Computed sequence changes in a minibinder against an HTH cro/C1-type domain-containing protein

The binder covers a largely helical patch of its target, an HTH cro/C1-type domain-containing protein. The patch has a greasy, partly aromatic centre, an acidic residue and a polar loop on one side, and basic residues towards its edges. The binder is an 89-residue helical minibinder that meets this patch mainly through its third and fourth helices and its C-terminal tail. Every structure and every binding outcome described here came from a structure prediction model; nothing was measured in a laboratory.

Target sequence: MAVSYKKLFHLLIEKNMTNAQLQQEAGFSANIITRLKRNRYISLESVESICHVLNCGVDDILEFVPENNGGKENG

Starting binder sequence: SLQLERDLAEASALFAEVERMVAAGASPGELRRVAEEIVAVALRQEGARDWAVYISGYLQRFIETGDRDNLSKAETALITMIDHMEPDQ

Predicted complex (target, then binder):
Amino acid sequence: MAVSYKKLFHLLIEKNMTNAQLQQEAGFSANIITRLKRNRYISLESVESICHVLNCGVDDILEFVPENNGGKENG
Amino acid sequence: SLQLERDLAEASALFAEVERMVAAGASPGELRRVAEEIVAVALRQEGARDWAVYISGYLQRFIETGDRDNLSKAETALITMIDHMEPDQ
């Protein structure tokens, strides 16, 4: 299983929010944005911060996907 | 990455041109031509096809409906795409 944040980035665009604005509002480091862009795990504290900023649930920003060779990212 | 910064600046200028054209009463056909230029900027990047579909979809909805929120979302999608294409630190 792998994590995908495709839902997060679509939700940000629907809210007219850039990655930089998310970082600023959530108050976490640029490293957290990098991990999100690369579909890497982040702390539950960071997940909580994102959900607070976006007023949403965890299932609105991430999903666990089967690992396929050559699977899609973002989009 | 100087190249991605130049592409962002070019796209931002094209979005600003769309705003001026709307204020001047441009036709949908005129707007579609600039929208195609914006999508072409997106397609310069390897792996940008899914992003270009989103950008194109938002631009088309803006042209069809006049809902400026879709123009803003198209720009945000392009900024997000370029941010994803930047090399990691």
């Amino acid at each position: 299983m792998a994590v995908s944040y495709k839902k997060l980035f679509h939700l940000l665009i629907e809210k007219n929010m850039t990655n930089a604005q998310l970082q600023q509002e959530a108050g976490f480091s640029a490293n957290i944005i990098t991990r999100l862009k690369r579909n890497r795990y982040i702390s539950l504290e960071s997940v909580e911060s994102i959900c607070h900023v976006l007023n949403c649930g965890v299932d609105d920003i991430l999903e666990f996907v089967p690992e396929n060779n050559g699977g899609k990212e973002n989009g | 990455s100087l190249q991605l910064e130049r592409d962002l600046a070019e796209a931002s200028a094209l979005f600003a041109e769309v705003e001026r054209m709307v204020a001047a009463g441009a036709s949908p056909g005129e707007l579609r031509r600039v929208a195609e230029e914006i999508v072409a900027v997106a397609l310069r990047q390897e792996g940008a096809r899914d992003w270009a579909v989103y950008i194109s979809g938002y631009l088309q909805r803006f042209i069809e409906t006049g809902d400026r929120d879709n123009l803003s979302k198209a720009e945000t999608a392009l900024i997000t795409m370029i941010d994803h294409m930047e090399p990691d630190q």

In the starting model, binder Trp51, Tyr58 and Ala77 lay against target Ile13, while binder Tyr54 rested on target His10. Binder Lys73 paired with target Glu14, and binder Thr76 hydrogen-bonded to target Asn16. At the far end, binder Asp83 and Asp88 formed salt bridges with target Lys37 and Arg38 respectively, and binder His84 packed on target Phe9 and Lys37. Each trial below was compared with the template, meaning the best design up to that point.

Trial 1 combined two swaps, Y54M on helix 3 and T76Q on helix 4. The pair underperformed the template in silico, so the template was kept. Met54 still packed on target His10 and also reached Ile13. Thr76 had packed on target Ile13, Asn16 and Thr18 and hydrogen-bonded to Asn16, whereas Gln76 made only marginal contact with Ile13. The lost polar contact may have mattered, but the trial cannot separate the two swaps.

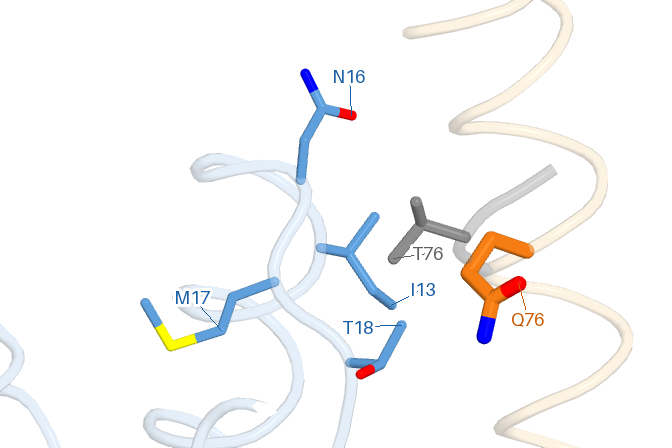
Close-up of T76Q, with the old side chain in gray, the new one in orange, and target residues Ile13, Asn16, Met17 and Thr18 in blue. These views use one predicted model apiece and draw its polar contacts as dashes; only those that persist from model to model count as bonds in the text.

Trial 2 made a single swap, Y54W, at the same helix 3 position. It outperformed the template in silico and became the new template. Tyr54 had packed on target His10 alone; Trp54 covered Lys6, His10 and Ile13. Nearby, binder Asp50 now packed on target Lys6 and binder Trp51 on Phe9. A likely reason is that the larger aromatic side chain buried more of this mixed greasy and aromatic surface.

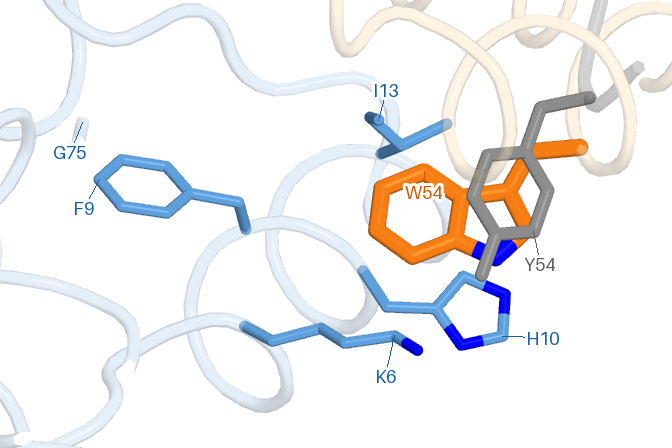
Close-up of Y54W with target residues Lys6, Phe9, His10, Ile13 and Gly75.

Trial 3 tested A77W, in the middle of helix 4. Computed binding went down sharply, and the template stayed as it was. Ala77 had sat directly against target Ile13. With Trp77 the model gave no reliable placement of the binder, so the new contacts cannot be read. The inference is one of size: a bulky indole probably did not fit where a methyl group had been.

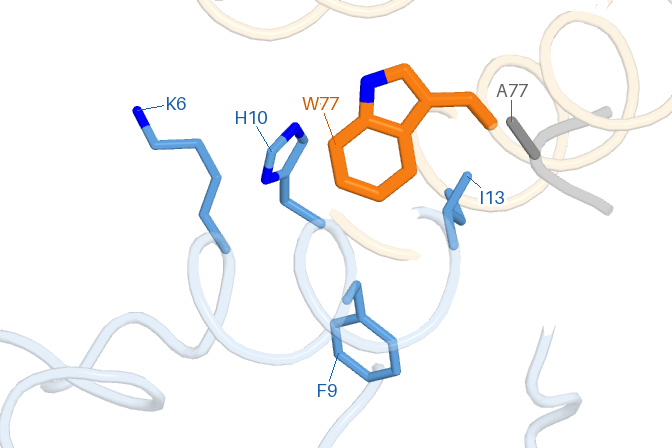
Close-up of A77W with target residues Phe9, His10, Ile13 and Lys6.

Trial 4 paired A42V on helix 2 with H84N near the end of helix 4. Together they were expected to enhance affinity, and both were carried forward. Residue 42 had no steady contact with the target before or after. Asn84 kept the packing of His84 on target Phe9 and Lys37, along with its backbone hydrogen bond to Arg38, and added a hydrogen bond to Asn19. Binder Lys73 also gained a backbone hydrogen bond to target Asn16, and binder Thr80 came to pack on Ile13. The small polar amide seems to suit the polar neighbour at 84, though the share owed to A42V is unknown.

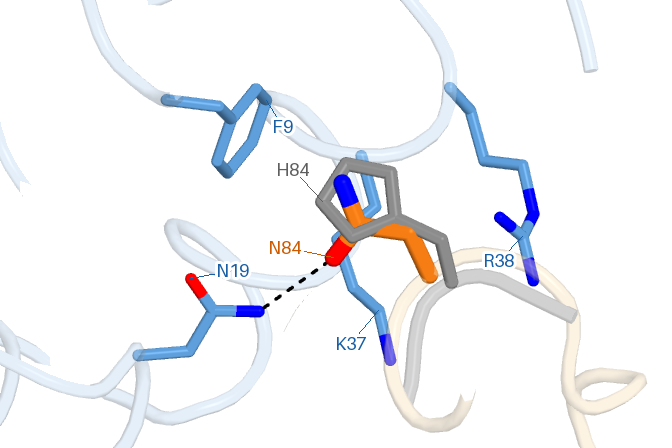
Close-up of H84N with target residues Phe9, Asn19, Lys37 and Arg38.

Trial 5 joined Q60Y on helix 3 to N84F on helix 4. This combination was expected to reduce affinity, and the template was retained. Residue 60 made no steady target contact in either form. Phe84 still packed on target Phe9 and Lys37, but the hydrogen bonds from residue 84 to Asn19 and Arg38 were gone. Binder Trp51 also lost its packing on Ile13, and binder Glu86 its backbone hydrogen bond to Arg38. Phenylalanine has no polar group in its side chain to replace the amide, which may account for part of the drop.

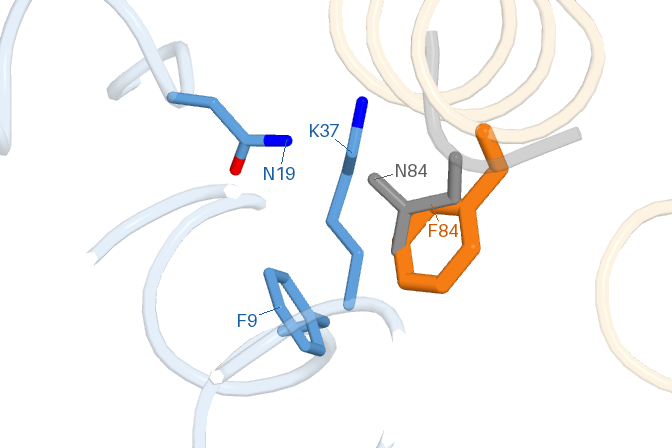
Close-up of N84F with target residues Phe9, Asn19 and Lys37.

Trial 6 brought together I79F on helix 4 and D88R in the C-terminal tail. Computed binding went down, leaving the template in place. Asp88 had formed a salt bridge with target Arg38; Arg88 hardly met it. Ile79 had only grazed target Thr18, and Phe79 had no steady contact. Hydrogen bonds from binder Lys73 and Thr76 to target Asn16 also disappeared. Replacing an attraction between opposite charges with two like charges is a plausible cause, although I79F was not tested separately here.

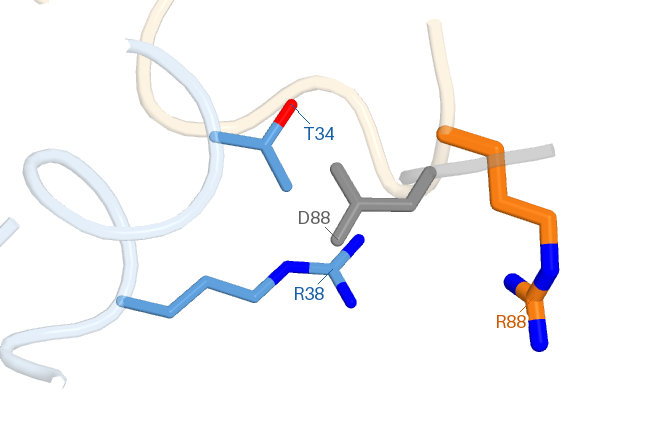
Close-up of D88R with target residues Thr34 and Arg38.

Trial 7 coupled G47S, in the loop before helix 3, with A77V on helix 4. The double variant fell far below the template in computed binding and was not adopted. Gly47 had lightly brushed target Gly75, a contact Ser47 did not hold. Val77 still packed on target Ile13, as Ala77 had. Elsewhere, binder Trp51 left Ile13, and binder Lys73 lost both its salt bridge with Glu14 and its backbone hydrogen bond to Asn16. The extra bulk of valine may have disturbed the close fit at 77, but the pair leaves this open.

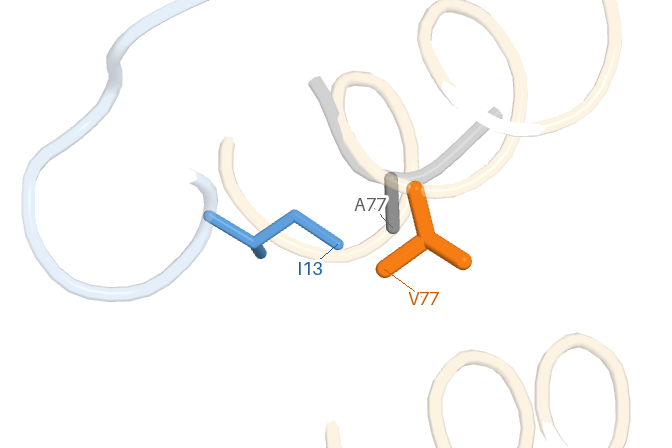
Close-up of A77V with target residue Ile13.

Trial 8 returned to position 54 with the swap W54K. In silico it underperformed by a wide margin, so Trp54 remained. The tryptophan had packed on target Lys6, His10 and Ile13; the lysine variant had no dependable predicted pose. Lysine offers no aromatic surface and brings a positive charge towards target Lys6, either of which could have worked against it.

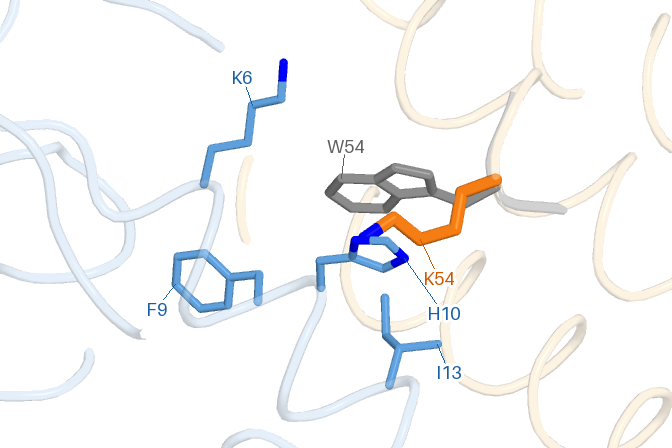
Close-up of W54K, with the variant laid onto the earlier design's pose, and target residues Lys6, Phe9, His10 and Ile13.

Trial 9 tried D69E, near the start of helix 4. Computed binding was essentially unchanged, and the template was not replaced. Asp69 had hydrogen-bonded to target Asn16, while Glu69 made no steady contact. The backbone hydrogen bond from binder Lys73 to Asn16 was lost as well. These polar contacts therefore seem to have contributed little to the prediction.

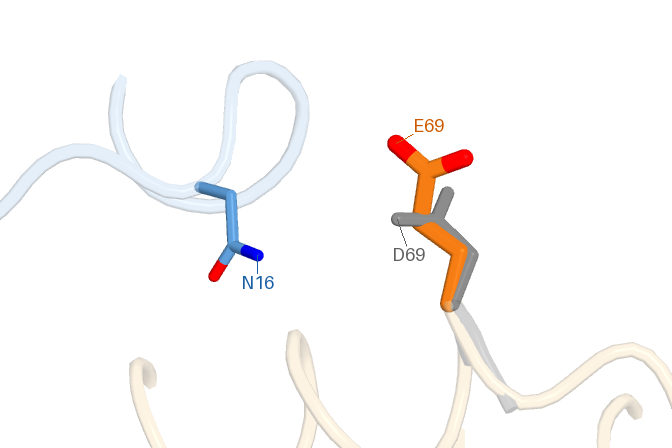
Close-up of D69E with target residue Asn16.

Trial 10 placed two swaps on helix 4, A77P and I79M. Computed binding dropped heavily, and neither swap was kept. Ala77 had packed on target Ile13 and Ile79 had only skimmed Thr18; the variant gave no trustworthy pose in which to compare them. Proline commonly disrupts a helix when placed within it, which is a reasonable suspicion here, but I79M was changed at the same time.

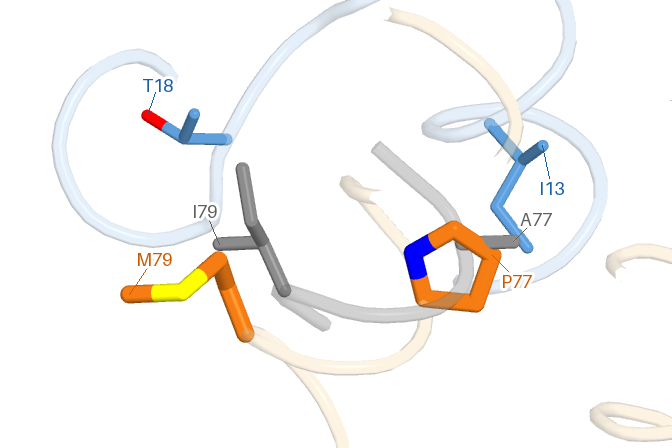
Close-up of A77P and I79M with target residues Ile13 and Thr18.

Trial 11 combined G47A in the loop with W51F on helix 3. The pair outperformed the template in silico, and both swaps entered the new template. Trp51 had packed on target Phe9 and Ile13; Phe51 kept only Ile13. Ala47 lost the faint contact that Gly47 had made with target Gly75. The listed contacts shrank rather than grew, so they do not explain the gain, nor do they show which swap produced it.

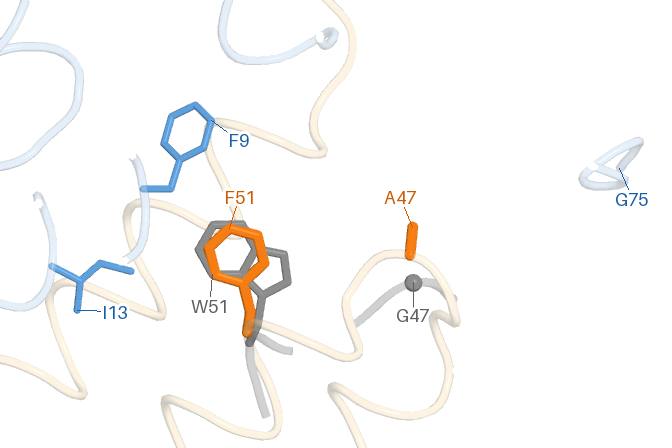
Close-up of W51F and G47A with target residues Phe9, Ile13 and Gly75.

Trial 12 was the single swap I79V on helix 4. It neither raised nor lowered computed binding appreciably, and the template stood. Ile79 had touched target Thr18 only weakly, and Val79 made no steady contact. A modest trim of a greasy side chain at the margin of the interface would be expected to matter little.

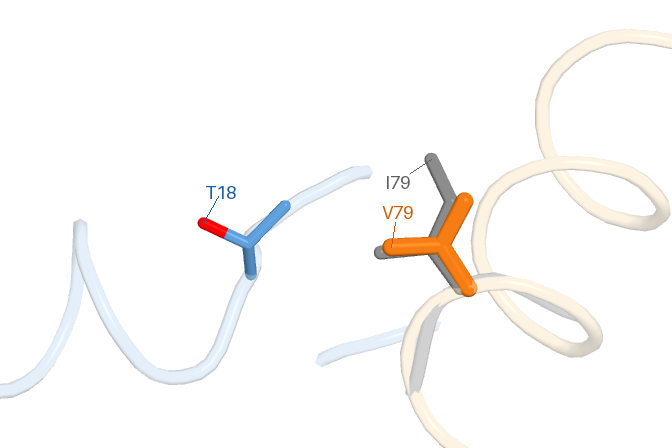
Close-up of I79V with target residue Thr18.

Trial 13 altered the C-terminal end twice, with N84D and D88G. The result was a steep fall in computed binding, and the template was retained. Asn84 had packed on target Phe9 and Lys37 and hydrogen-bonded to Asn19 and, through its backbone, Arg38; Asp84 was left with a slight contact to Lys37. Asp88 had bridged target Lys37 and Arg38, whereas Gly88 offered only a backbone hydrogen bond to Arg38. Loss of the negative charge at 88 probably hurt, but the contribution of each swap is unresolved.

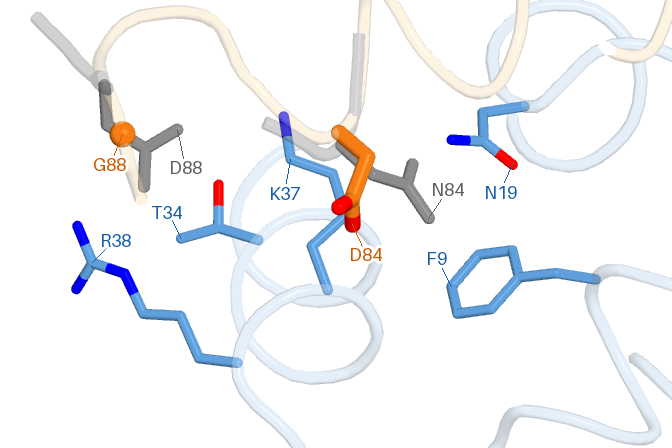
Close-up of N84D and D88G with target residues Phe9, Asn19, Thr34, Lys37 and Arg38.

Trial 14 examined A77L by itself. It was expected to reduce affinity greatly, and Ala77 was kept. Leu77 packed on target His10 as well as Ile13, but the whole binder shifted. Binder Phe51 moved from target Ile13 to Lys6, Trp54 lost Ile13, and Asp69 lost its hydrogen bond to Asn16. Binder Asp50 also came near target Glu63, which carries the same charge. The larger side chain probably forced this rearrangement, so its added contact brought no benefit.

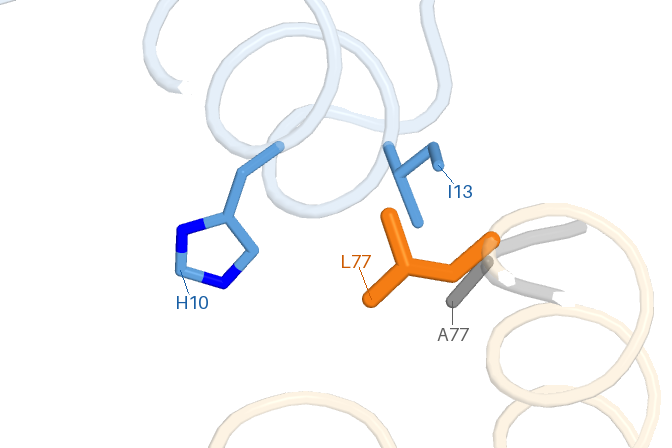
Close-up of A77L, with the old binder laid onto the new pose, and target residues His10 and Ile13.

Trial 15 paired Y58N on helix 3 with A77E on helix 4. Computed binding collapsed relative to the template, which was left unchanged. Tyr58 had packed on target Ile13 and Glu14 and hydrogen-bonded to Glu14, and Ala77 had packed on Ile13. No credible pose emerged for the variant. Putting a charged side chain against greasy Ile13 is unfavourable in general, and asparagine lacks the aromatic ring of tyrosine; either change could have contributed.

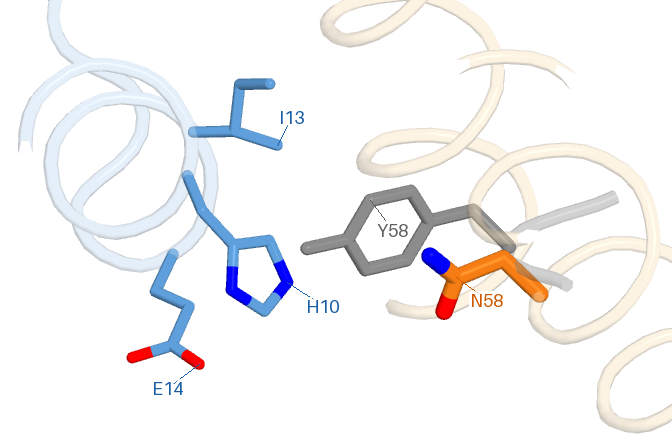
Close-up of Y58N with target residues His10, Ile13 and Glu14.

Trial 16 tested T80V on helix 4. Computed binding held level, and the template was not updated. Thr80 had packed on target Ile13; Val80 packed on both Phe9 and Ile13, and binder Ile79 now settled on Thr18. Why the added greasy contact gave no gain is not evident from the model.

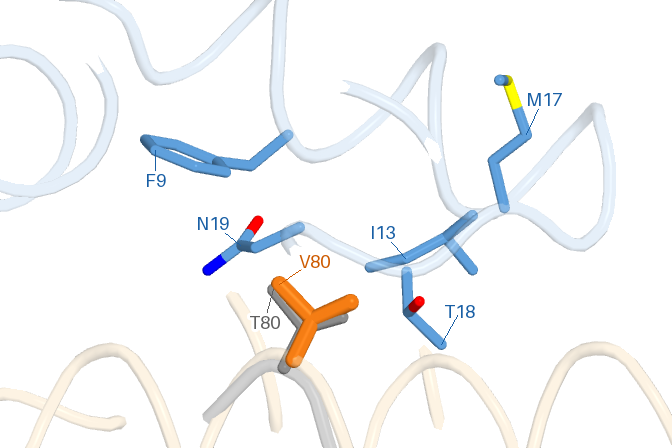
Close-up of T80V with target residues Phe9, Ile13, Met17, Thr18 and Asn19.

Trial 17 joined D50N on helix 3 to D69I on helix 4. The two together left computed binding about where it was, and they were not carried forward. Asp50 had formed a salt bridge with target Lys6, which Asn50 replaced with a hydrogen bond while still packing there. Ile69 hardly met target Asn16, but binder Ser72 gained a hydrogen bond to that residue. Binder Lys73 exchanged its backbone hydrogen bond to Asn16 for a side-chain one to the backbone of Glu14. These substitute contacts may have offset the losses.

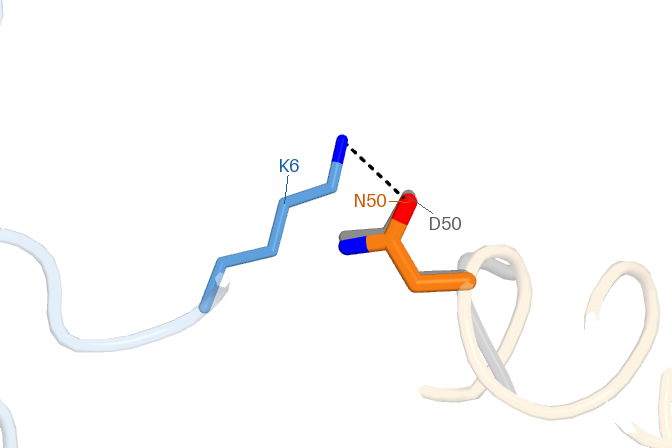
Close-up of D50N with target residue Lys6.

The best design was therefore the template set in trial 11, which carries A42V, G47A, W51F, Y54W and H84N. Its computed binding was far better than that of the starting design.

Final binder sequence: SLQLERDLAEASALFAEVERMVAAGASPGELRRVAEEIVAVVLRQEAARDFAVWISGYLQRFIETGDRDNLSKAETALITMIDNMEPDQ

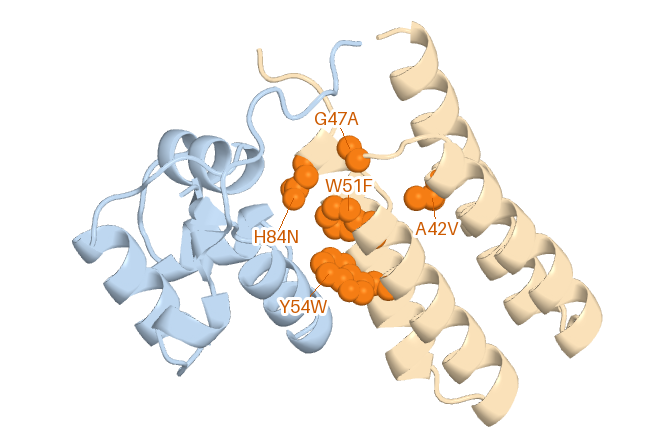
The whole final complex, with the target in pale blue, the binder in pale orange, and the side chains that differ from the start as orange spheres.

Taken together, the predictions favor a binder that fits closely around target Ile13. Position 77 should stay alanine: leucine and tryptophan each failed badly alone, and valine, proline and glutamate did so in pairs. Position 54 favors a broad aromatic, with tryptophan ahead of tyrosine and lysine strongly disfavored. Phenylalanine at 51 is a reasonable choice, but its benefit was never separated from that of G47A. Tyrosine at 58 touches both Ile13 and Glu14, though its only replacement was tested alongside a change at 77.

Around the polar and charged rim, the predictions favor asparagine at 84, where phenylalanine and aspartate both did worse in paired trials. They also favor a negative side chain at 88 facing target Lys37 and Arg38; arginine and glycine there both accompanied losses, again in pairs. Lys73 opposite Glu14, Asp83 opposite Lys37 and Thr76 beside Asn16 look worth keeping on their contacts, although the first two were never varied and the third only in a pair. Positions 69, 79 and 80 tolerated conservative swaps, so they appear to be freer ground. What to avoid is bulk, charge or proline at 77, positive charge at 54 or 88, and the assumption that more contacts always mean better predicted binding.